# Editing a minibinder against a Fis family transcriptional regulator

The surface this binder covers is a patch of helices on a Fis family transcriptional regulator from Paraburkholderia. Leucine, isoleucine, valine and small residues give the patch its nonpolar character, while arginines and acidic residues offer charged partners.

Target sequence: MALDAGKCDPNMACQIQINQLPDMPNKKNSRSMRRPTAGSHAKSLFLPMPRNEAADLALRARIALERLRNGEADRPLINLVSQVVIIAGFITRAGHGKLDIGEIECVERGLGEVLAEADSSGVWNVPDSLIEGLTTVINEYDRQLCVTRMEIVVRASDHLGKLVNLAAQDTRTDDSHLQVAR

Starting binder sequence: DLFDDDEIFFALMSSAAARVDKKTPHYKEQKRLLKEFAKIMQKPEKDEADKEKAREIKKEFQEVVKEAEKEQ

In silico complex, binder last:
Amino acid sequence: MALDAGKCDPNMACQIQINQLPDMPNKKNSRSMRRPTAGSHAKSLFLPMPRNEAADLALRARIALERLRNGEADRPLINLVSQVVIIAGFITRAGHGKLDIGEIECVERGLGEVLAEADSSGVWNVPDSLIEGLTTVINEYDRQLCVTRMEIVVRASDHLGKLVNLAAQDTRTDDSHLQVAR
Amino acid sequence: DLFDDDEIFFALMSSAAARVDKKTPHYKEQKRLLKEFAKIMQKPEKDEADKEKAREIKKEFQEVVKEAEKEQ
Repeated sequence: MALDAGKCDPNMACQIQINQLPDMPNKKNSRSMRRPTAGSHAKSLFLPMPRNEAADLALRARIALERLRNGEADRPLINLVSQVVIIAGFITRAGHGKLDIGEIECVERGLGEVLAEADSSGVWNVPDSLIEGLTTVINEYDRQLCVTRMEIVVRASDHLGKLVNLAAQDTRTDDSHLQVAR
Repeated sequence: DLFDDDEIFFALMSSAAARVDKKTPHYKEQKRLLKEFAKIMQKPEKDEADKEKAREIKKEFQEVVKEAEKEQ
């Protein structure tokens, strides 16, 4: 079934920023932080992100996927699509997904294998079945960005960022469970 | 390069561990490997022993994931 409502309207005043999570390796800004300060572009955490932002993020993921299909796999591309898949998985587990979570988990396992093999051998092998799975998850990611309220997307991105910034830990990372209190 | 591949691998490890029954030996092994990997990631400078340990952890984790899948 075609999803007319799932397409973001390109006529919206869109150019928030192109420094969203699935950025290319030489992004000129955005240290992968989500929009924690919610500037004027994130008017409410209870609404989805602006359609132009969702379309931009989805386009970046699809461009990365196309490069993978062309045999151009490298560290930045695999890292980018891995972040997309992790975010989509979090959003799905939070109840905002239409894809079977097992399909996303299968893609996560495949990405883990690619990363582990590349670390051992220097070779970035991406099987065709993983490409197909990535396509399916990226289509779901695209849909999620258009309909999932920003609060959930921010939480998914925050969790990913905390995992990847372990060296910059503050006091709340030592088995602290103060998250509810604040 | 928003995140390096160690950071992404750790996130994938965390996701995989969250899916495993907490009472299985696979869960305990995955959590142990997560803690060891996190300690290496937190070091501001990593020597050759740290790099070798990280590579060993990645391989061992991959094997634990494969074993868990076979028992499904």

The binder has 72 residues and three helices. On helix 1, I8, F9, F10, A11 and L12 cover nonpolar target residues including I86, L115 and L163. Helix 2 touches the target's A167, and helix 3 runs past its R109, E113 and D119.

All structures and outcomes here are computed, and none comes from a laboratory measurement. Each step edits the best design so far, called the reference, and is judged against it.

## Step 1: E7M

The binder's E7, on helix 1, rests against the target's V164. Carrying E7M, the binder is predicted to bind less well than the reference. The variant cannot be placed reliably on the target, so its contacts offer no explanation. A nonpolar neighbor evidently does not guarantee that a nonpolar replacement helps, and E7 stays.

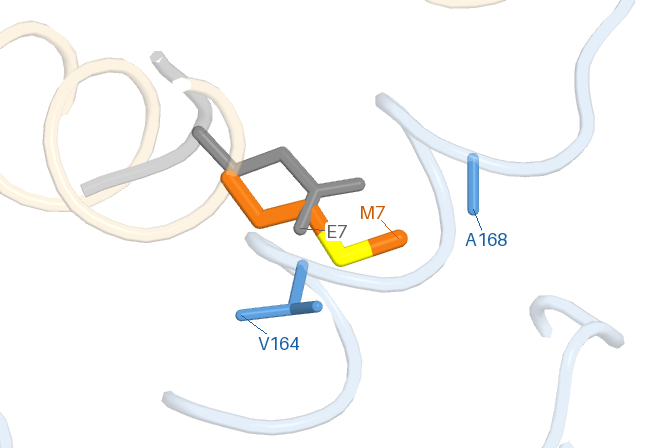
E7M is shown near target V164 and A168, with the old side chain in gray, the new one in orange and target residues in blue. These views use one predicted model apiece and draw its polar contacts as dashes; some don't hold up in repeat predictions, and the text doesn't count them.

## Step 2: D5Q/R55Q

D5, on helix 1, forms a salt bridge with the target's R75 and lies near its like-charged D119, which R55 touches from helix 3. If we introduce D5Q/R55Q, what we see is looser predicted binding, so the reference stands. No dependable arrangement of the complex emerges. Removing two charges with oppositely charged partners may be the cost, though their effects cannot be separated.

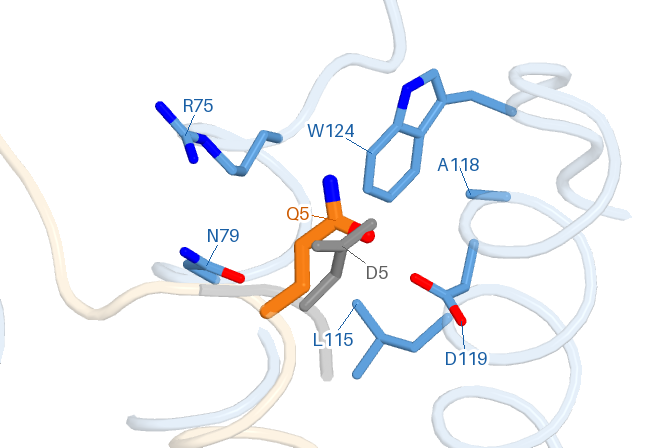
D5Q is shown with target residues including R75, N79 and D119.

## Step 3: D4Y

D4, early in helix 1, only grazes the target's N79. Think of D4Y as a roughly neutral edit for predicted binding. The binder shifts on the target, and the tyrosine finds no lasting partner, which suggests that this position adds little. The edit is not kept.

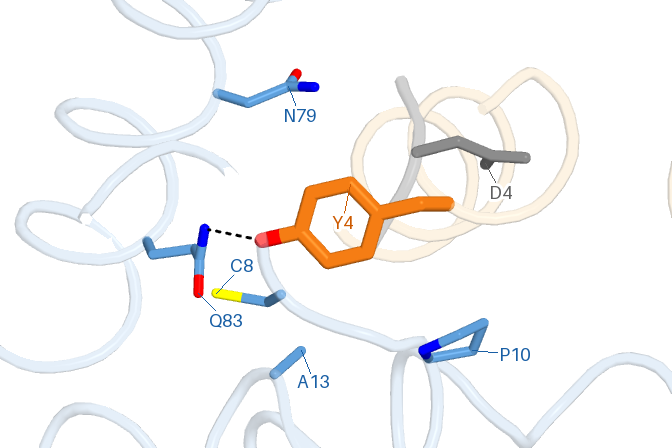
D4Y is shown near target N79 and Q83, with the old binder laid onto the new pose.

## Step 4: L34R

L34, on helix 2, has no consistent contact with the target. For the L34R variant, the predicted strength of binding grows greatly, and it becomes the reference.

R34 forms a salt bridge with the target's D170, while the binder's I8 loses contact with target N79. The long, positive side chain probably reaches an acid that leucine cannot use, giving helix 2 an extra anchor.

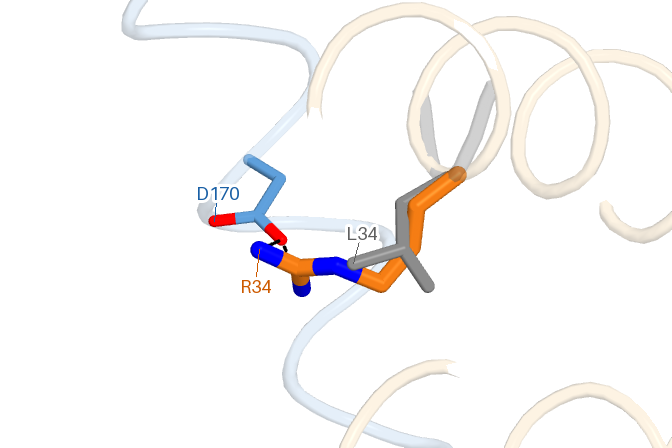
L34R is shown with target D170, with the old binder laid onto the new pose.

## Step 5: L2D/F3Q/Q62Y

On helix 1, L2 has no regular partner and F3 leans on the target's L160. On helix 3, Q62 touches target G112 and E113, and hydrogen bonds to E113 and the backbone of R109. Once L2D/F3Q/Q62Y is introduced, the design becomes a far tighter binder in the prediction, and all three edits are carried forward.

D2 and Q3 make no lasting contact, while Y62 lies across target R109, G112 and E113. Helix 1 also adjusts: I8, F9 and L12 gain target N79, A116 and S82 respectively, while F10 loses L163 and V164, and L12 loses L111. Glycine leaves room on a helix surface that an aromatic ring may fill well, but the credit belongs to the edits as a set.

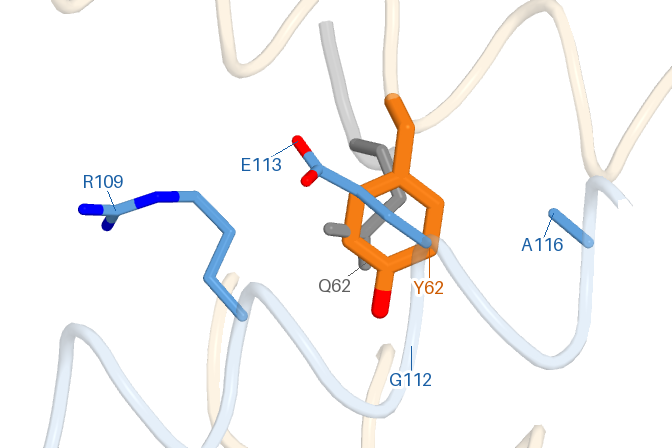
Q62Y is shown with target R109, G112, E113 and A116.

## Step 6: F9I/Y62S

F9, on helix 1, covers the target's G112, L115 and A116, and Y62 covers the overlapping stretch at R109, G112 and E113. The computed binding call for F9I/Y62S is a large loss, and neither edit is kept. The binder's placement becomes uncertain. Removing both rings probably leaves the surface around target G112 poorly filled.

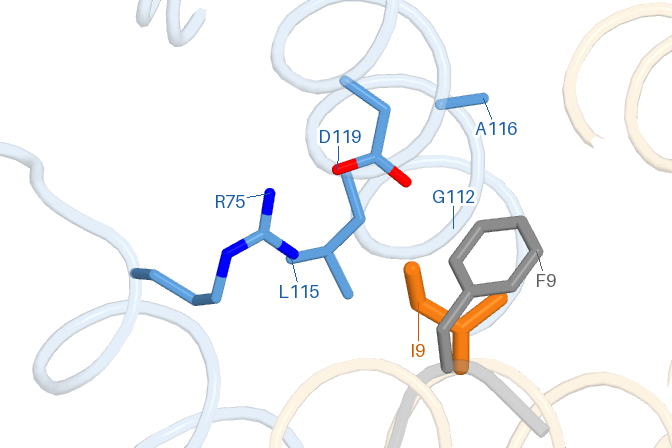
F9I is shown with target residues including G112, L115 and A116.

## Step 7: Q3E/K66R

Q3 has no settled target contact, and K66, on helix 3, just brushes the target's E113. Carrying Q3E/K66R, the binder improves in predicted binding and becomes the new reference.

E3 remains unpartnered, while R66 forms a salt bridge with E113 despite the target's positive R109 nearby. The binder's S14 gains target L163, and the bridge from R34 to target D170 shows up again. The new charge pair is a plausible cause, although K66R is not tested alone.

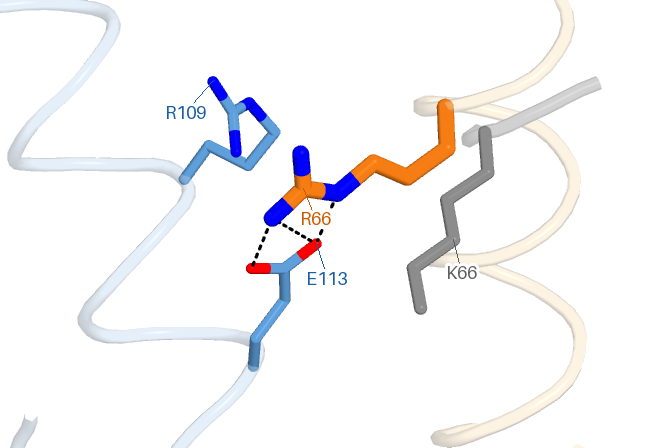
K66R is shown with target R109 and E113.

## Step 8: S15K

S15, on helix 1, hydrogen bonds to the target's E108. If we introduce S15K, we see essentially steady predicted binding, and the reference keeps serine.

The binder shifts, with K15 lying against target E108 and L163 but close to the positive R93. The binder's L12 and Q42 gain contacts while S14 and V65 lose them, so gains and costs may cancel.

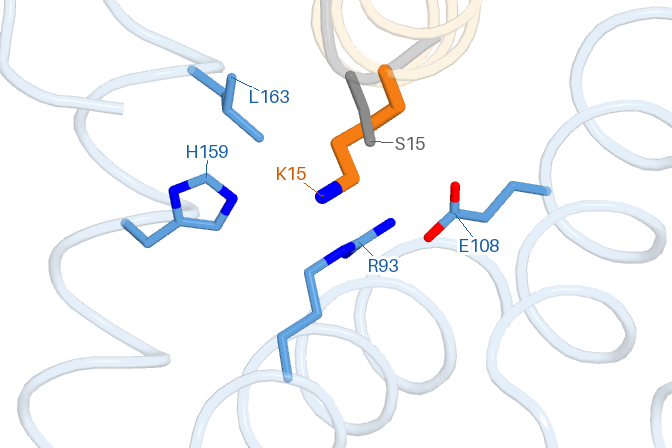
S15K is shown with target R93, E108, H159 and L163.

## Step 9: S15K/Y62M

S15 bonds to the target's E108, and Y62 spans its R109, G112 and E113. Think of S15K/Y62M as a downgrade to predicted binding, which leaves the reference in place.

K15 has the same neighbors as in step 8, while M62 retains G112 and E113 but loses R109. Since S15K alone is neutral, Y62M is the likely cause. A flexible methionine may cover this surface less effectively than a flat ring.

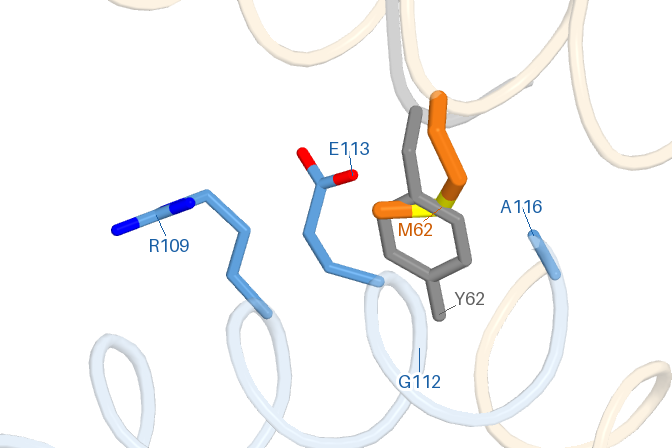
Y62M is shown with target R109, G112, E113 and A116.

## Step 10: D4G/K58L/Y62M

D4 has no regular partner. K58, on helix 3, touches the target's A116 and forms a salt bridge with its D119, and Y62 sits over target G112. For the D4G/K58L/Y62M variant, the predicted strength of binding shrinks sharply, and the edits are dropped.

There is no trustworthy bound structure to inspect. The lost charge pair, the missing ring and glycine's tendency to loosen a helix could all contribute.

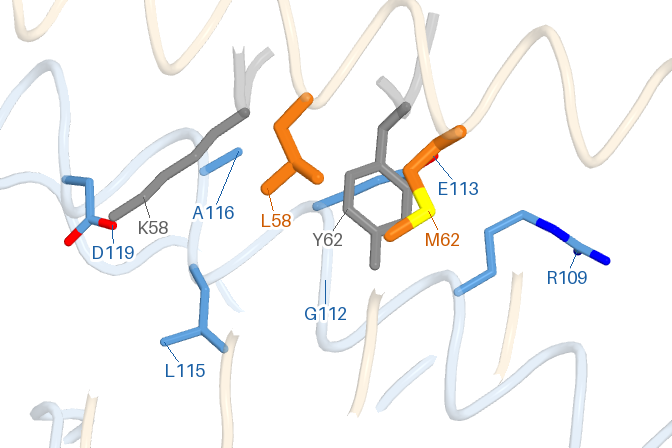
Y62M and K58L are shown with target residues including R109, G112, A116 and D119.

## Step 11: D1N/A11M/Y62M

D1, at the binder's tip, makes no stable contact. A11, on helix 1, meets the target's L163, and Y62 meets its R109, G112 and E113. Once D1N/A11M/Y62M is introduced, the design is predicted to be a much weaker binder, and it is set aside.

N1 skims target R75, M62 keeps the tyrosine's neighbors, and M11 reaches target I86, L160, L163 and V164. The binder's D5 even gains polar bonds to target R75 and N79. These added contacts do not explain the loss. Methionine may crowd a site suited to alanine, on top of any cost from Y62M.

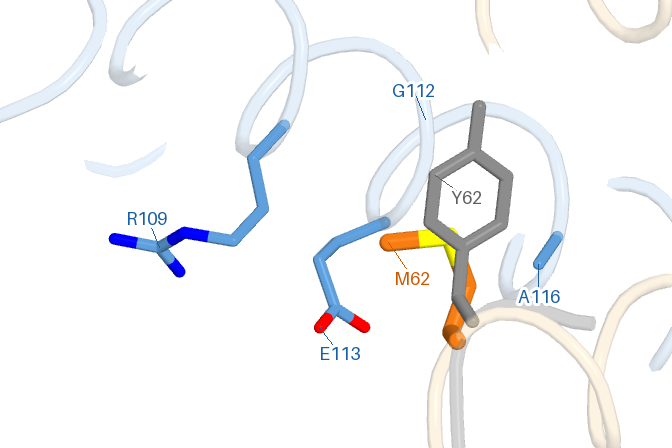
Y62M is drawn beside target R109, G112, E113 and A116.

## Step 12: A16K

A16, on helix 1, makes only glancing contact with the target's E108. The computed binding call for A16K is a large loss, so alanine stays. The variant has no well-defined position on the target. Lysine might seem a good match for a nearby acid, but it may be too bulky here or be repelled by the target's R109.

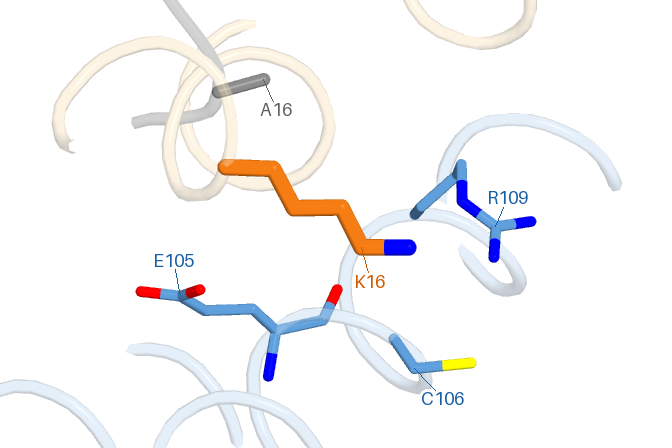
A16K is shown near target E105, C106 and R109, with the variant laid onto the earlier design's pose.

## Step 13: D5S/E7K

On helix 1, D5 rests against the target's R75 and E7 against its V164. Carrying D5S/E7K, the binder is impaired in predicted binding, and the reference holds.

S5 hydrogen bonds to R75 and K7 still meets V164, but the binder's F10 and A38 lose target A167, and S14 loses L163. Replacing the two acids may subtly change how the binder sits against that target helix.

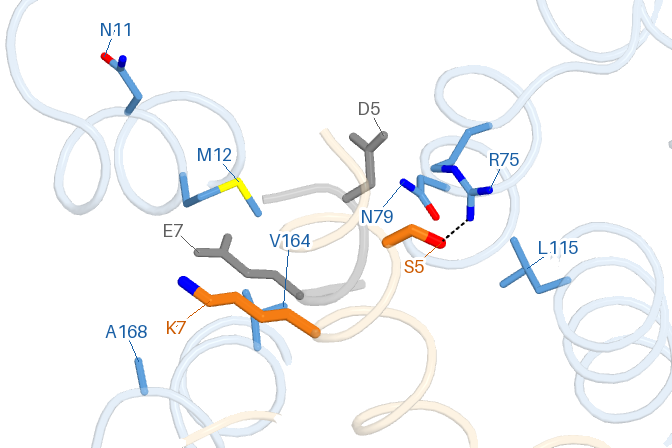
D5S and E7K are shown with target residues including R75, N79 and V164.

## Step 14: S15K/E52Q

S15 bonds to the target's E108, while E52, on helix 3, has no consistent partner. If we introduce S15K/E52Q, predicted binding stays about level, and neither edit is adopted.

K15 again meets target E108 and L163 near R93, and adds a hydrogen bond to H159. The binder's L12 and Q42 gain contacts, but R19 and R34 lose their salt bridges to target E105 and D170. As in step 8, this looks like an even trade.

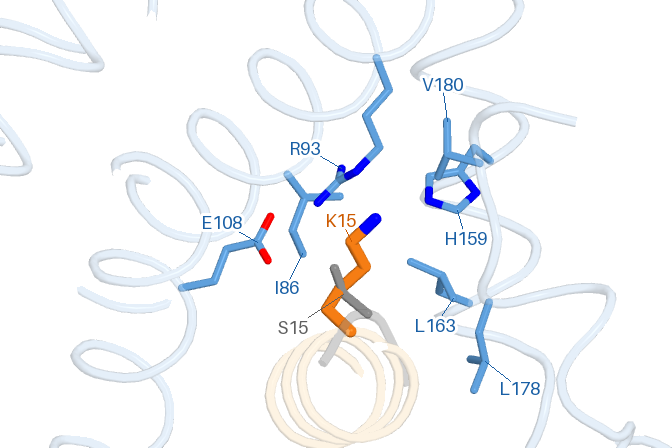
S15K is shown with target residues including R93, E108, H159 and L163.

## Step 15: E7K/F10Y/Y62M

On helix 1, E7 touches the target's V164 and F10 covers its V164, L166 and A167, while Y62 lies over target G112 from helix 3. Think of E7K/F10Y/Y62M as a downgrade to predicted binding, with the reference unchanged.

K7 hardly reaches V164. Y10 keeps L166 and hydrogen bonds to target D170 but gives up V164 and A167, and M62 retains the tyrosine's partners. E7K and Y62M both appear in other unfavorable variants, so the effect of F10Y itself is unknown.

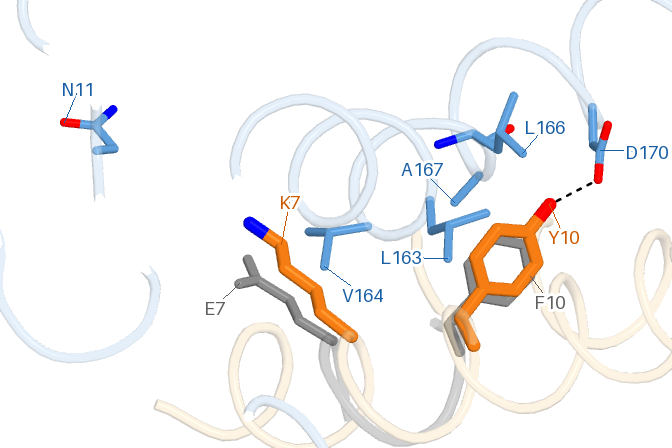
F10Y and E7K are shown with target residues including V164, L166, A167 and D170.

## The resulting design and what the target wants

The best design is the reference from step 7. It carries L2D/F3E/L34R/Q62Y/K66R and is predicted to bind far better than the start, with a confidently modelled interface.

Final sequence: DDEDDDEIFFALMSSAAARVDKKTPHYKEQKRLRKEFAKIMQKPEKDEADKEKAREIKKEFYEVVREAEKEQ

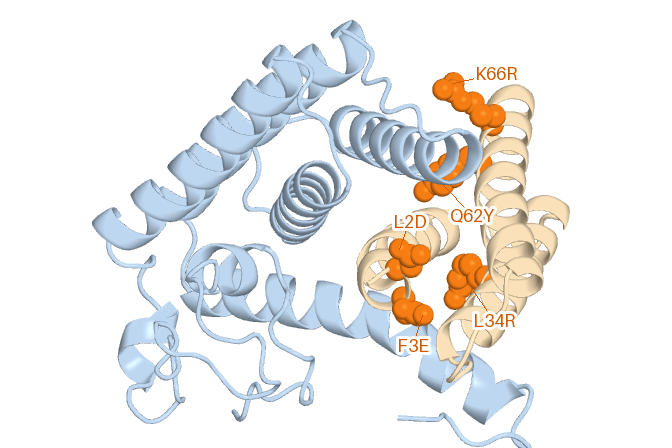
The whole final complex is shown with the target in pale blue, the binder in pale orange and side chains that differ from the start as orange spheres.

The predictions favor a nonpolar face on helix 1, made of I8, F9, F10, A11 and L12, with aromatic rings at binder positions 9 and 62 around the target's G112. They also favor complementary charges around that core. Arginine at 34, facing target D170, has the clearest support. The best design also pairs R66 with target E113, K58 with D119, R19 with E105 and E108, and E69 with R109.

Binder positions 2 to 4 appear tolerant, and position 15 accepts serine or lysine. The predictions disfavor lysine in place of the small A16 and methionine in place of E7. With less certainty about each edit, they also disfavor combinations that enlarge A11, remove the charges of D5, R55 or K58, or take the ring from F9 or Y62, even when the variant makes new contacts.